Editing a minibinder against barstar

The target is barstar (barnase inhibitor) from Comamonadaceae: MPITGPQYLIELHGVRDMDAFTSAFNTGLINAAGGHWGGNWDAFNDYLSWPAEDSYTLILDGWTSCNALGERDLAIFEGILASNPHVLVRLT

The starting binder, and first template, is: SRRALERRAERLRERLKGELTEESAQESLNMFRDILESYAAAGLISEALAEELRSKVEENAGASPGVIKNMLKRFLRKIERAAAQ

A model of the two together, with the target as the first chain:
């Protein structure tokens, strides 16, 4: 599917803990949308709708080398992405 | 009035802060449909925006409660921003 909206790059190479994961999302998405994420998942879900664009691509660069999330947090993260289909996820 | 519409939109937003069941997701869709048409009828949003959101609501009316919740929160944000113009 071609990507025609804005893209937000989340740099996850070598990201190994939640603080670094949160920082990557603040840097790549949430600060630009006017927010600041401290690690609360309900807030993360809300921030995905803060950009003005109707839909956008979230590029998770280095996803396969990122081990920041335990099983519980990973399931929450993936569930949030699934419940926000206006966010188009690309793993790179 | 504009204030009355804004209060209706805020009531829906408060409802959307919690988890939705299949039933309350459909109730929330109905609330949003009414709010959308009222904003359009009052001239607070363009007919183009109203048609766009109406179409997207119907395309996603069968989605899971979590998808409906997040979509309606986003669409309320859009109509409120547009009405502020």
């Amino acid at each position: 599917m071609p990507i025609t909206g804005p893209q937000y790059l989340i740099e996850l190479h070598g990201v190994r803990d939640m603080d670094a994961f949160t920082s990557a999302f603040n840097t790549g998405l949430i600060n630009a949308a006017g927010g600041h994420w401290g690690g609360n998942w309900d807030a993360f879900n809300d921030y995905l709708s803060w950009p003005a664009e109707d839909s956008y691509t979230l590029i998770l660069d280095g996803w396969t080398s990122c081990n920041a999330l335990g099983e519980r947090d990973l399931a929450i993260f993936e569930g949030i992405l699934a419940s926000n289909p206006h966010v188009l996820v690309r793993l790179t | 009035s504009r204030r009355a519409l804004e209060r209706r939109a805020e009531r829906l937003r408060e409802r959307l802060k919690g988890e939705l069941t299949e039933e309350s997701a459909q109730e929330s869709l109905n609330m949003f449909r009414d709010i959308l048409e009222s904003y359009a009828a009052a001239g607070l949003i363009s007919e183009a925006l109203a048609e766009e959101l109406r179409s997207k609501v119907e395309e996603n009316a069968g989605a899971s409660p979590g998808v409906i919740k997040n979509m309606l929160k986003r669409f309320l944000r859009k109509i409120e921003r547009a009405a502020a113009q």

Nothing here was measured; all structures and effects on binding are computed predictions.

The binder's Gly66, in helix 4, just grazes target Ser83. With aspartate in its place, how does the mutant's binding compare with the template's?

Prediction: It binds better and becomes the template. Asp66 also only grazes Ser83, so the contacts leave the gain unexplained.

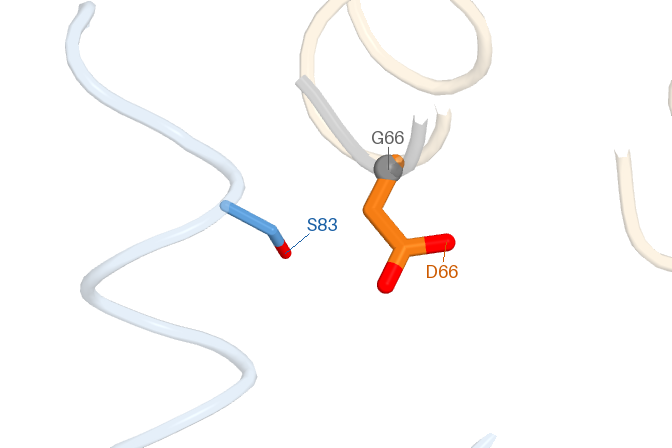
Aspartate in place of binder Gly66 near target Ser83, with the old residue gray, the new orange and target residues blue. Throughout, dashed lines are the polar contacts of just the one model drawn; a bond that most other predictions lack is treated as absent in the text.

The binder's Arg77, in helix 4, rests against target Trp50, while Asn60 (helix 3) and Met71 (helix 4) make no lasting contact. True or false: alanine in place of Asn60, glutamate in place of Met71 and isoleucine in place of Arg77 together strengthen binding.

Prediction: False; binding gets far weaker, and the template stays. The model cannot place the binder reliably, and no single edit can be blamed.

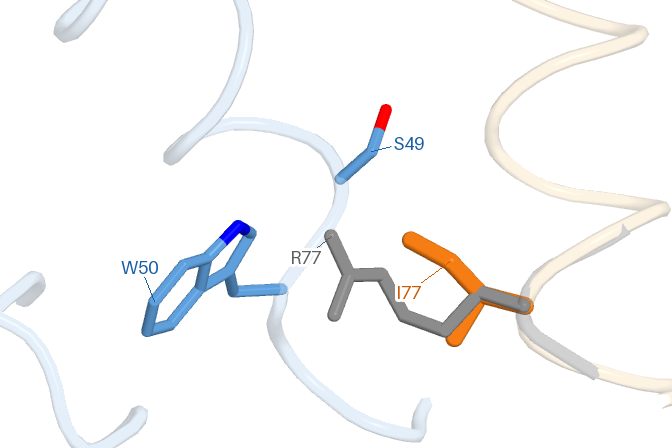
Isoleucine in place of binder Arg77, overlaid on the template's pose, near target Ser49 and Trp50.

Would valine in place of the binder's Asp66, which brushes target Ser83, strengthen the grip?

Prediction: No, it weakens the grip, so aspartate stays. Valine sits more closely against Ser83, but this spot may prefer a polar group to a greasy, branched one that suits helices poorly.

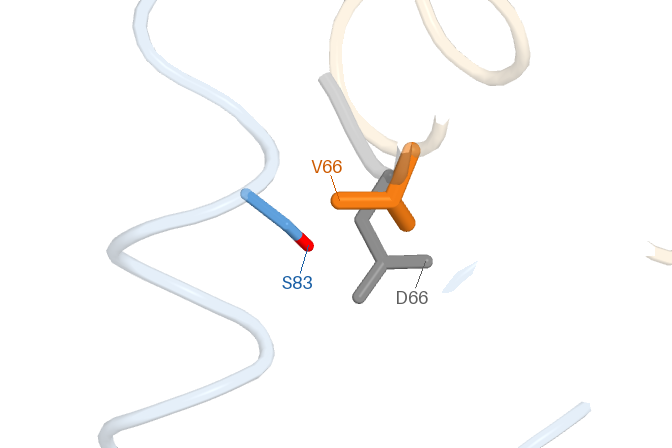
Valine in place of binder Asp66 beside target Ser83.

The binder's Lys17 (helix 1), Asn60 and Met71 have no persistent target contacts. Should serine, alanine and glutamate in their respective places leave binding intact, or change it?

Prediction: Leave it about intact; the template is kept. Ser17 and Ala60 stay out of contact, Glu71 skims target Pro85 and His86, and binder Arg74 loses its hydrogen bond to His86. Small gains and losses may cancel.

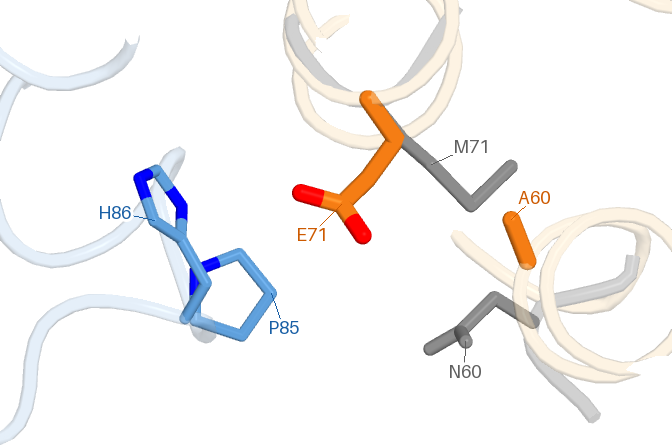
Glutamate in place of binder Met71 and alanine in place of Asn60, with target Pro85 and His86.

The binder's Arg74, in helix 4, lies against target Ser49 and His86 and hydrogen-bonds to His86 and the Asp54 backbone. Is complex formation favoured or disfavoured by histidine in its place?

Prediction: Strongly disfavoured, and arginine stays. No dependable binding arrangement emerges. Histidine is shorter and mostly uncharged, so it probably cannot match arginine's reach and bonding across this polar patch.

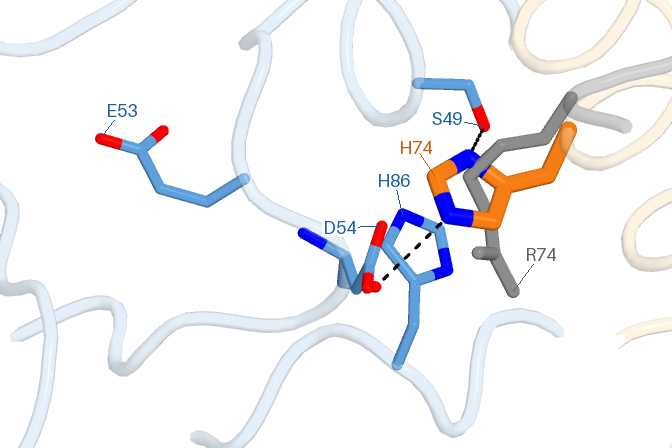
Histidine in place of binder Arg74 among target Ser49, Glu53, Asp54 and His86.

The binder's Glu52, in helix 3, sits near the like-charged target Asp54; Asn60 has no regular partner, and Arg77 leans on target Trp50. Should lysine in place of Glu52, alanine in place of Asn60 and isoleucine in place of Arg77 go into affinity maturation together?

Prediction: Yes; they seem to boost binding, and this mutant becomes the template. Lys52 lies against Asp54 and forms a salt bridge with it, while binder Lys56 loses its own. Ala60 remains out of contact, Ile77 grazes target Ser49 and Trp50, and binder Lys78 gains a hydrogen bond to the backbone of target Ala52. Turning repulsion into attraction is a plausible reason, though the lysine edit is not isolated. Ile77 is evidently tolerable in this company.

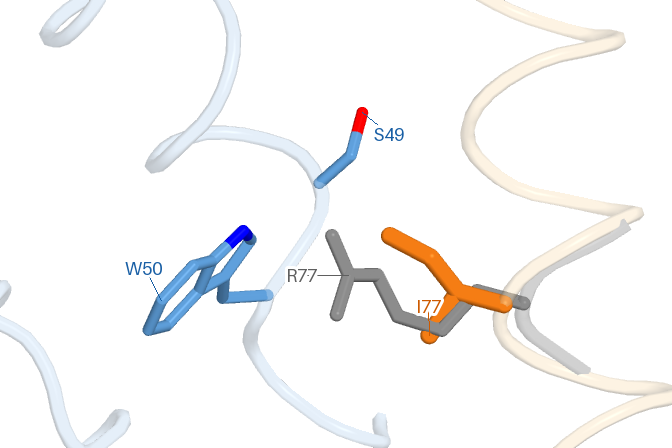
Isoleucine in place of binder Arg77 beside target Ser49 and Trp50.

The binder's Lys73, in helix 4, forms a salt bridge with target Asp46. With tyrosine in its place, how does binding compare with the template's?

Prediction: It is far worse, so lysine stays. The model finds no convincing complex, probably because a bulky, neutral ring cannot supply the charge that pairs with Asp46.

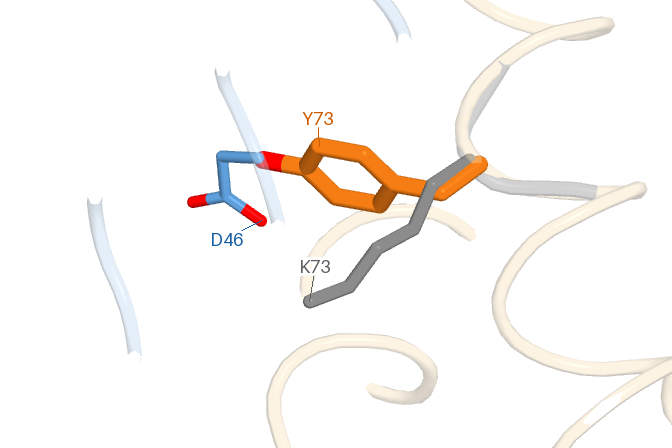
Tyrosine in place of binder Lys73, overlaid on the template's pose, near target Asp46.

In helix 4, binder Asn70 hydrogen-bonds to target Asn45 and Ser83 and rests on Asn84. Binder Arg74 contacts target Ser49 and His86, and binder Arg81 hydrogen-bonds to the target's Trp50 backbone. True or false: valine in place of Asn70, asparagine in place of Arg74 and tryptophan in place of Arg81 strengthen binding.

Prediction: False; binding gets much weaker, and all three edits are dropped. The binder's placement becomes uncertain. Three hydrogen-bonding side chains change at once, so their shares of the loss cannot be separated.

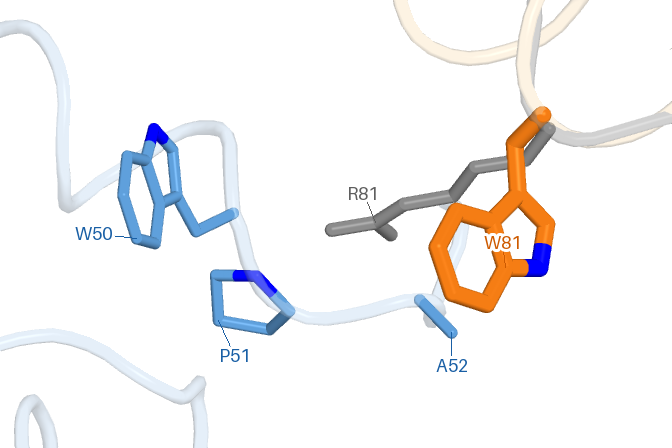
Tryptophan in place of binder Arg81, overlaid on the template's pose, near target Trp50, Pro51 and Ala52.

Would isoleucine in place of the binder's Arg81, which bonds to the target's Trp50 backbone, tighten the grip?

Prediction: No, it greatly weakens the grip and is discarded. Ile81 keeps no lasting contact, and the binder shifts on the target. Isoleucine's side chain cannot donate a hydrogen bond, which suggests that arginine's bond helps anchor this end of the helix.

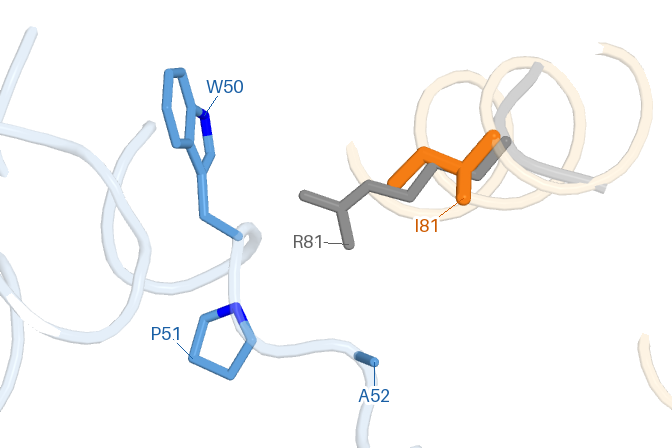
Isoleucine in place of binder Arg81 near target Trp50, Pro51 and Ala52.

The binder's Ser28 (helix 2) has no regular contact, Val67 (helix 4) nestles against target Ser83 and Pro85, and Ile77 brushes target Ser49 and Trp50. Should alanine in place of Ser28, glutamine in place of Val67 and arginine in place of Ile77 leave binding intact, or change it?

Prediction: Change it, for the worse; the template stands. Ala28 remains out of contact. Gln67 keeps valine's partners and adds a hydrogen bond to the target's Ala82 backbone. Arg77 rests on Trp50 again, but binder Arg81 loses its backbone bond there. That loss may outweigh the gains, though no edit is isolated.

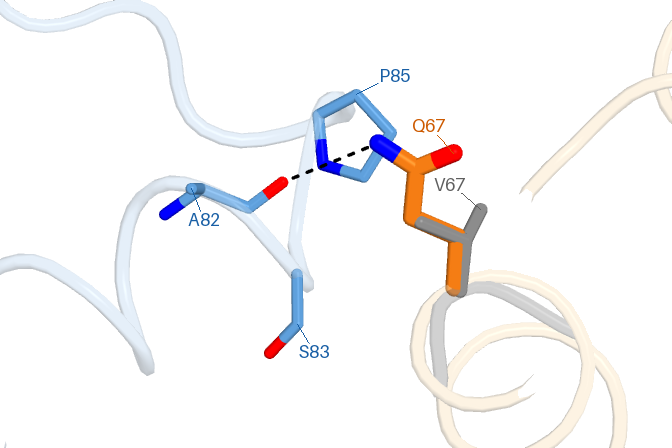
Glutamine in place of binder Val67 beside target Ala82, Ser83 and Pro85.

Is complex formation favoured or disfavoured by lysine in place of binder Arg81, the partner of the target's Trp50 backbone?

Prediction: Heavily disfavoured, so arginine remains. Lys81 makes only glancing contact with Trp50, without the hydrogen bond. Positive charge alone seems insufficient; arginine's longer reach and flat guanidinium group probably matter.

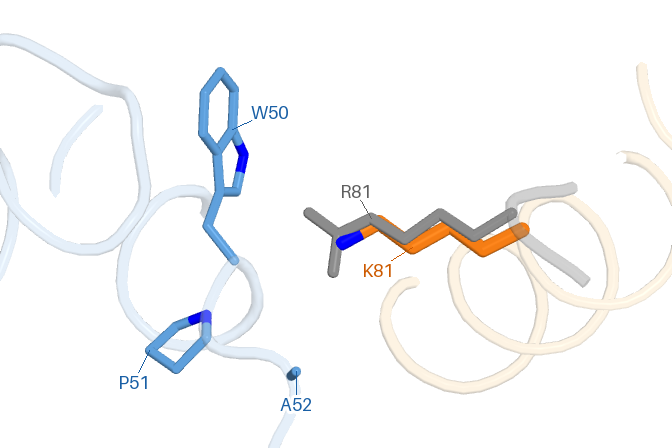
Lysine in place of binder Arg81 near target Trp50, Pro51 and Ala52.

The binder's Lys52 pairs with target Asp54, Arg74 lies against target Ser49 and His86 and bonds to the latter, and Ile77 skims target Ser49 and Trp50. Should tyrosine in place of Lys52, histidine in place of Arg74 and valine in place of Ile77 go into affinity maturation?

Prediction: No; they seem to undermine binding severely, and the template is unchanged. Tyr52 touches Asp54 without a salt bridge. His74 still meets Ser49 and His86, bonding instead to Ser49 and the Asp54 backbone, while Val77 only brushes Ser49. Binder Met71 settles against target Pro85, and binder Lys78 adds bonds to the backbone of target Pro51 and Glu53. These extra contacts may not repay the loss of two positive charges facing an acidic surface.

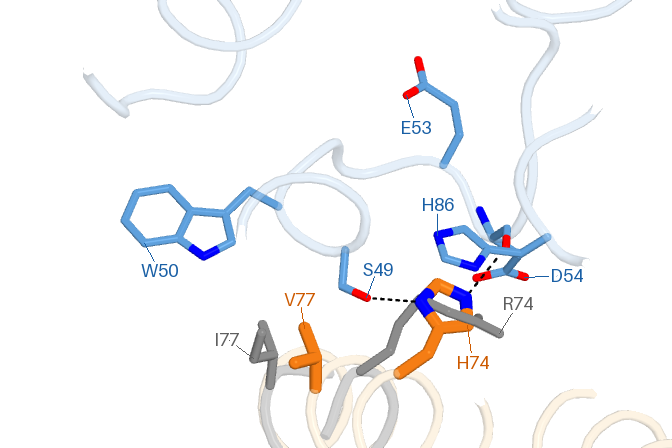
Histidine in place of binder Arg74 and valine in place of Ile77, with target Ser49, Trp50, Glu53, Asp54 and His86.

With glutamine in place of binder Arg74, which touches target Ser49 and hydrogen-bonds to target His86, how does binding compare with the template's?

Prediction: It is much worse, and the edit is dropped. No trustworthy complex is modelled. Like histidine, glutamine can hydrogen-bond, so the missing ingredient is probably arginine's length, charge or both.

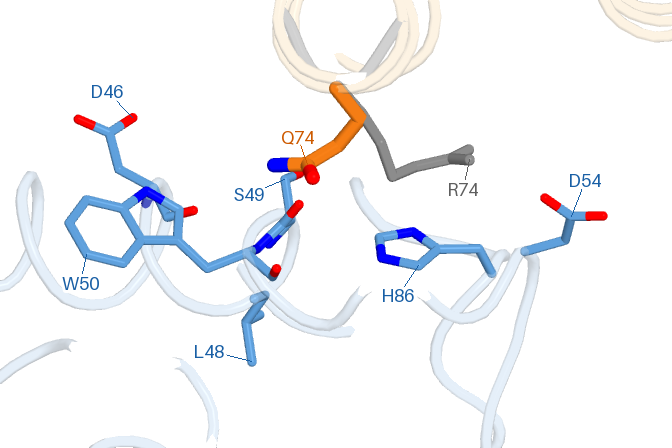
Glutamine in place of binder Arg74, overlaid on the template's pose, among target Asp46, Leu48, Ser49, Trp50, Asp54 and His86.

The binder's Met71 has no sustained contact with the target. True or false: glutamate in its place strengthens binding.

Prediction: True, binding improves, and this mutant becomes the template. Glu71 only grazes target Pro85 and His86, but binder Lys56 now rests on target Asp54, and binder Arg74 bonds to that residue's backbone. The benefit may be indirect and depend on context, since the earlier combinations containing Glu71 brought no gain.

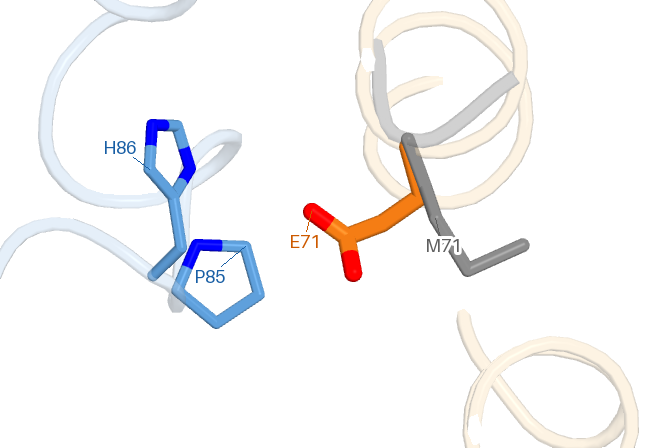
Glutamate in place of binder Met71 beside target Pro85 and His86.

The binder's Asn70 bonds to target Asn45 and Ser83, and Arg74 spans target Ser49, His86 and the Asp54 backbone. Binder Lys78, in helix 4, pairs with Asp54 and bonds to the target's Ala52 backbone. Would serine in place of Asn70, glutamine in place of Arg74 and arginine in place of Lys78 strengthen the grip?

Prediction: No, they weaken it sharply and are not kept. The model cannot settle the binder on the target. Gln74 was already damaging alone and could account for this, leaving the other edits unresolved.

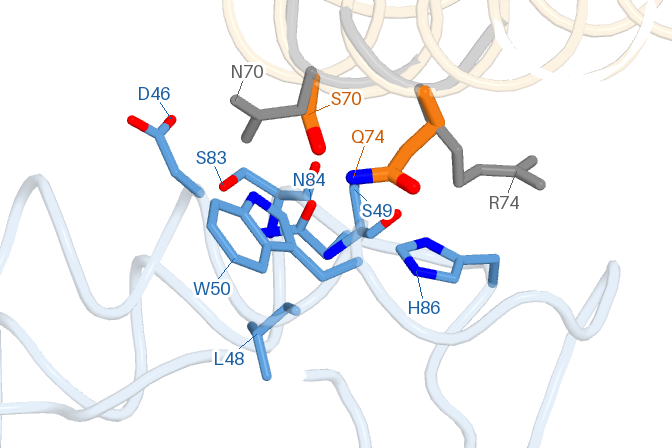
Glutamine in place of binder Arg74 and serine in place of Asn70, overlaid on the template's pose, with target residues including Ser49, Ser83 and His86.

Should glutamate in place of binder Arg81, which hydrogen-bonds to the target's Trp50 backbone, leave binding intact, or change it?

Prediction: Change it, very much for the worse, so arginine stays. Glu81 holds no lasting contact. A carboxylate cannot replace arginine as a hydrogen-bond donor, and its charge probably suits this acidic surface poorly.

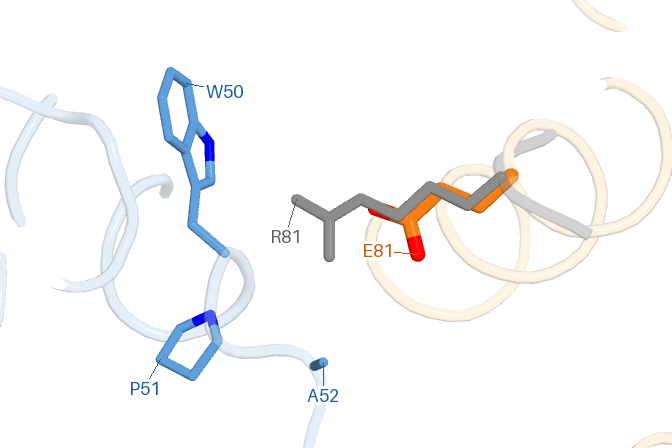
Glutamate in place of binder Arg81 near target Trp50, Pro51 and Ala52.

The best design overall carries Lys52, Ala60, Asp66, Glu71 and Ile77. It has a confidently modelled interface and is predicted to bind far better than the starting binder: SRRALERRAERLRERLKGELTEESAQESLNMFRDILESYAAAGLISEALAEKLRSKVEEAAGASPDVIKNELKRFLIKIERAAAQ

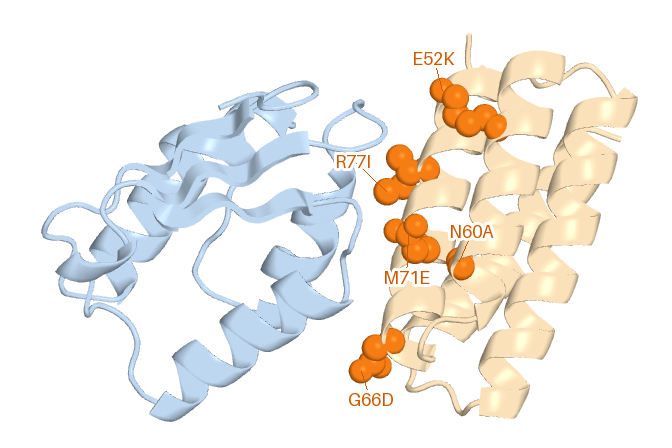
The whole final complex, with the target pale blue, the binder pale orange and side chains that differ from the start as orange spheres.

The predictions favour a binder whose helix 4 presents long, positive side chains: Lys73 for target Asp46, Arg74 across target Ser49, His86 and the Asp54 backbone, and Arg81 for the target's Trp50 backbone. Binder Lys52 and Lys78 form salt bridges with Asp54, with binder Lys56 alongside. Binder Asn70 bonds to target Asn45 and Ser83, while binder Val67 rests on target Ser83 and Pro85, and Ile77 on target Ser49, though none of these three was edited alone. At the fringe, the model prefers Asp66 and, in this setting, Glu71 on the binder. It argues against replacing binder Lys73, Arg74 or Arg81, even by lysine at 81, against valine at 66, and probably against negative charge facing target Asp54.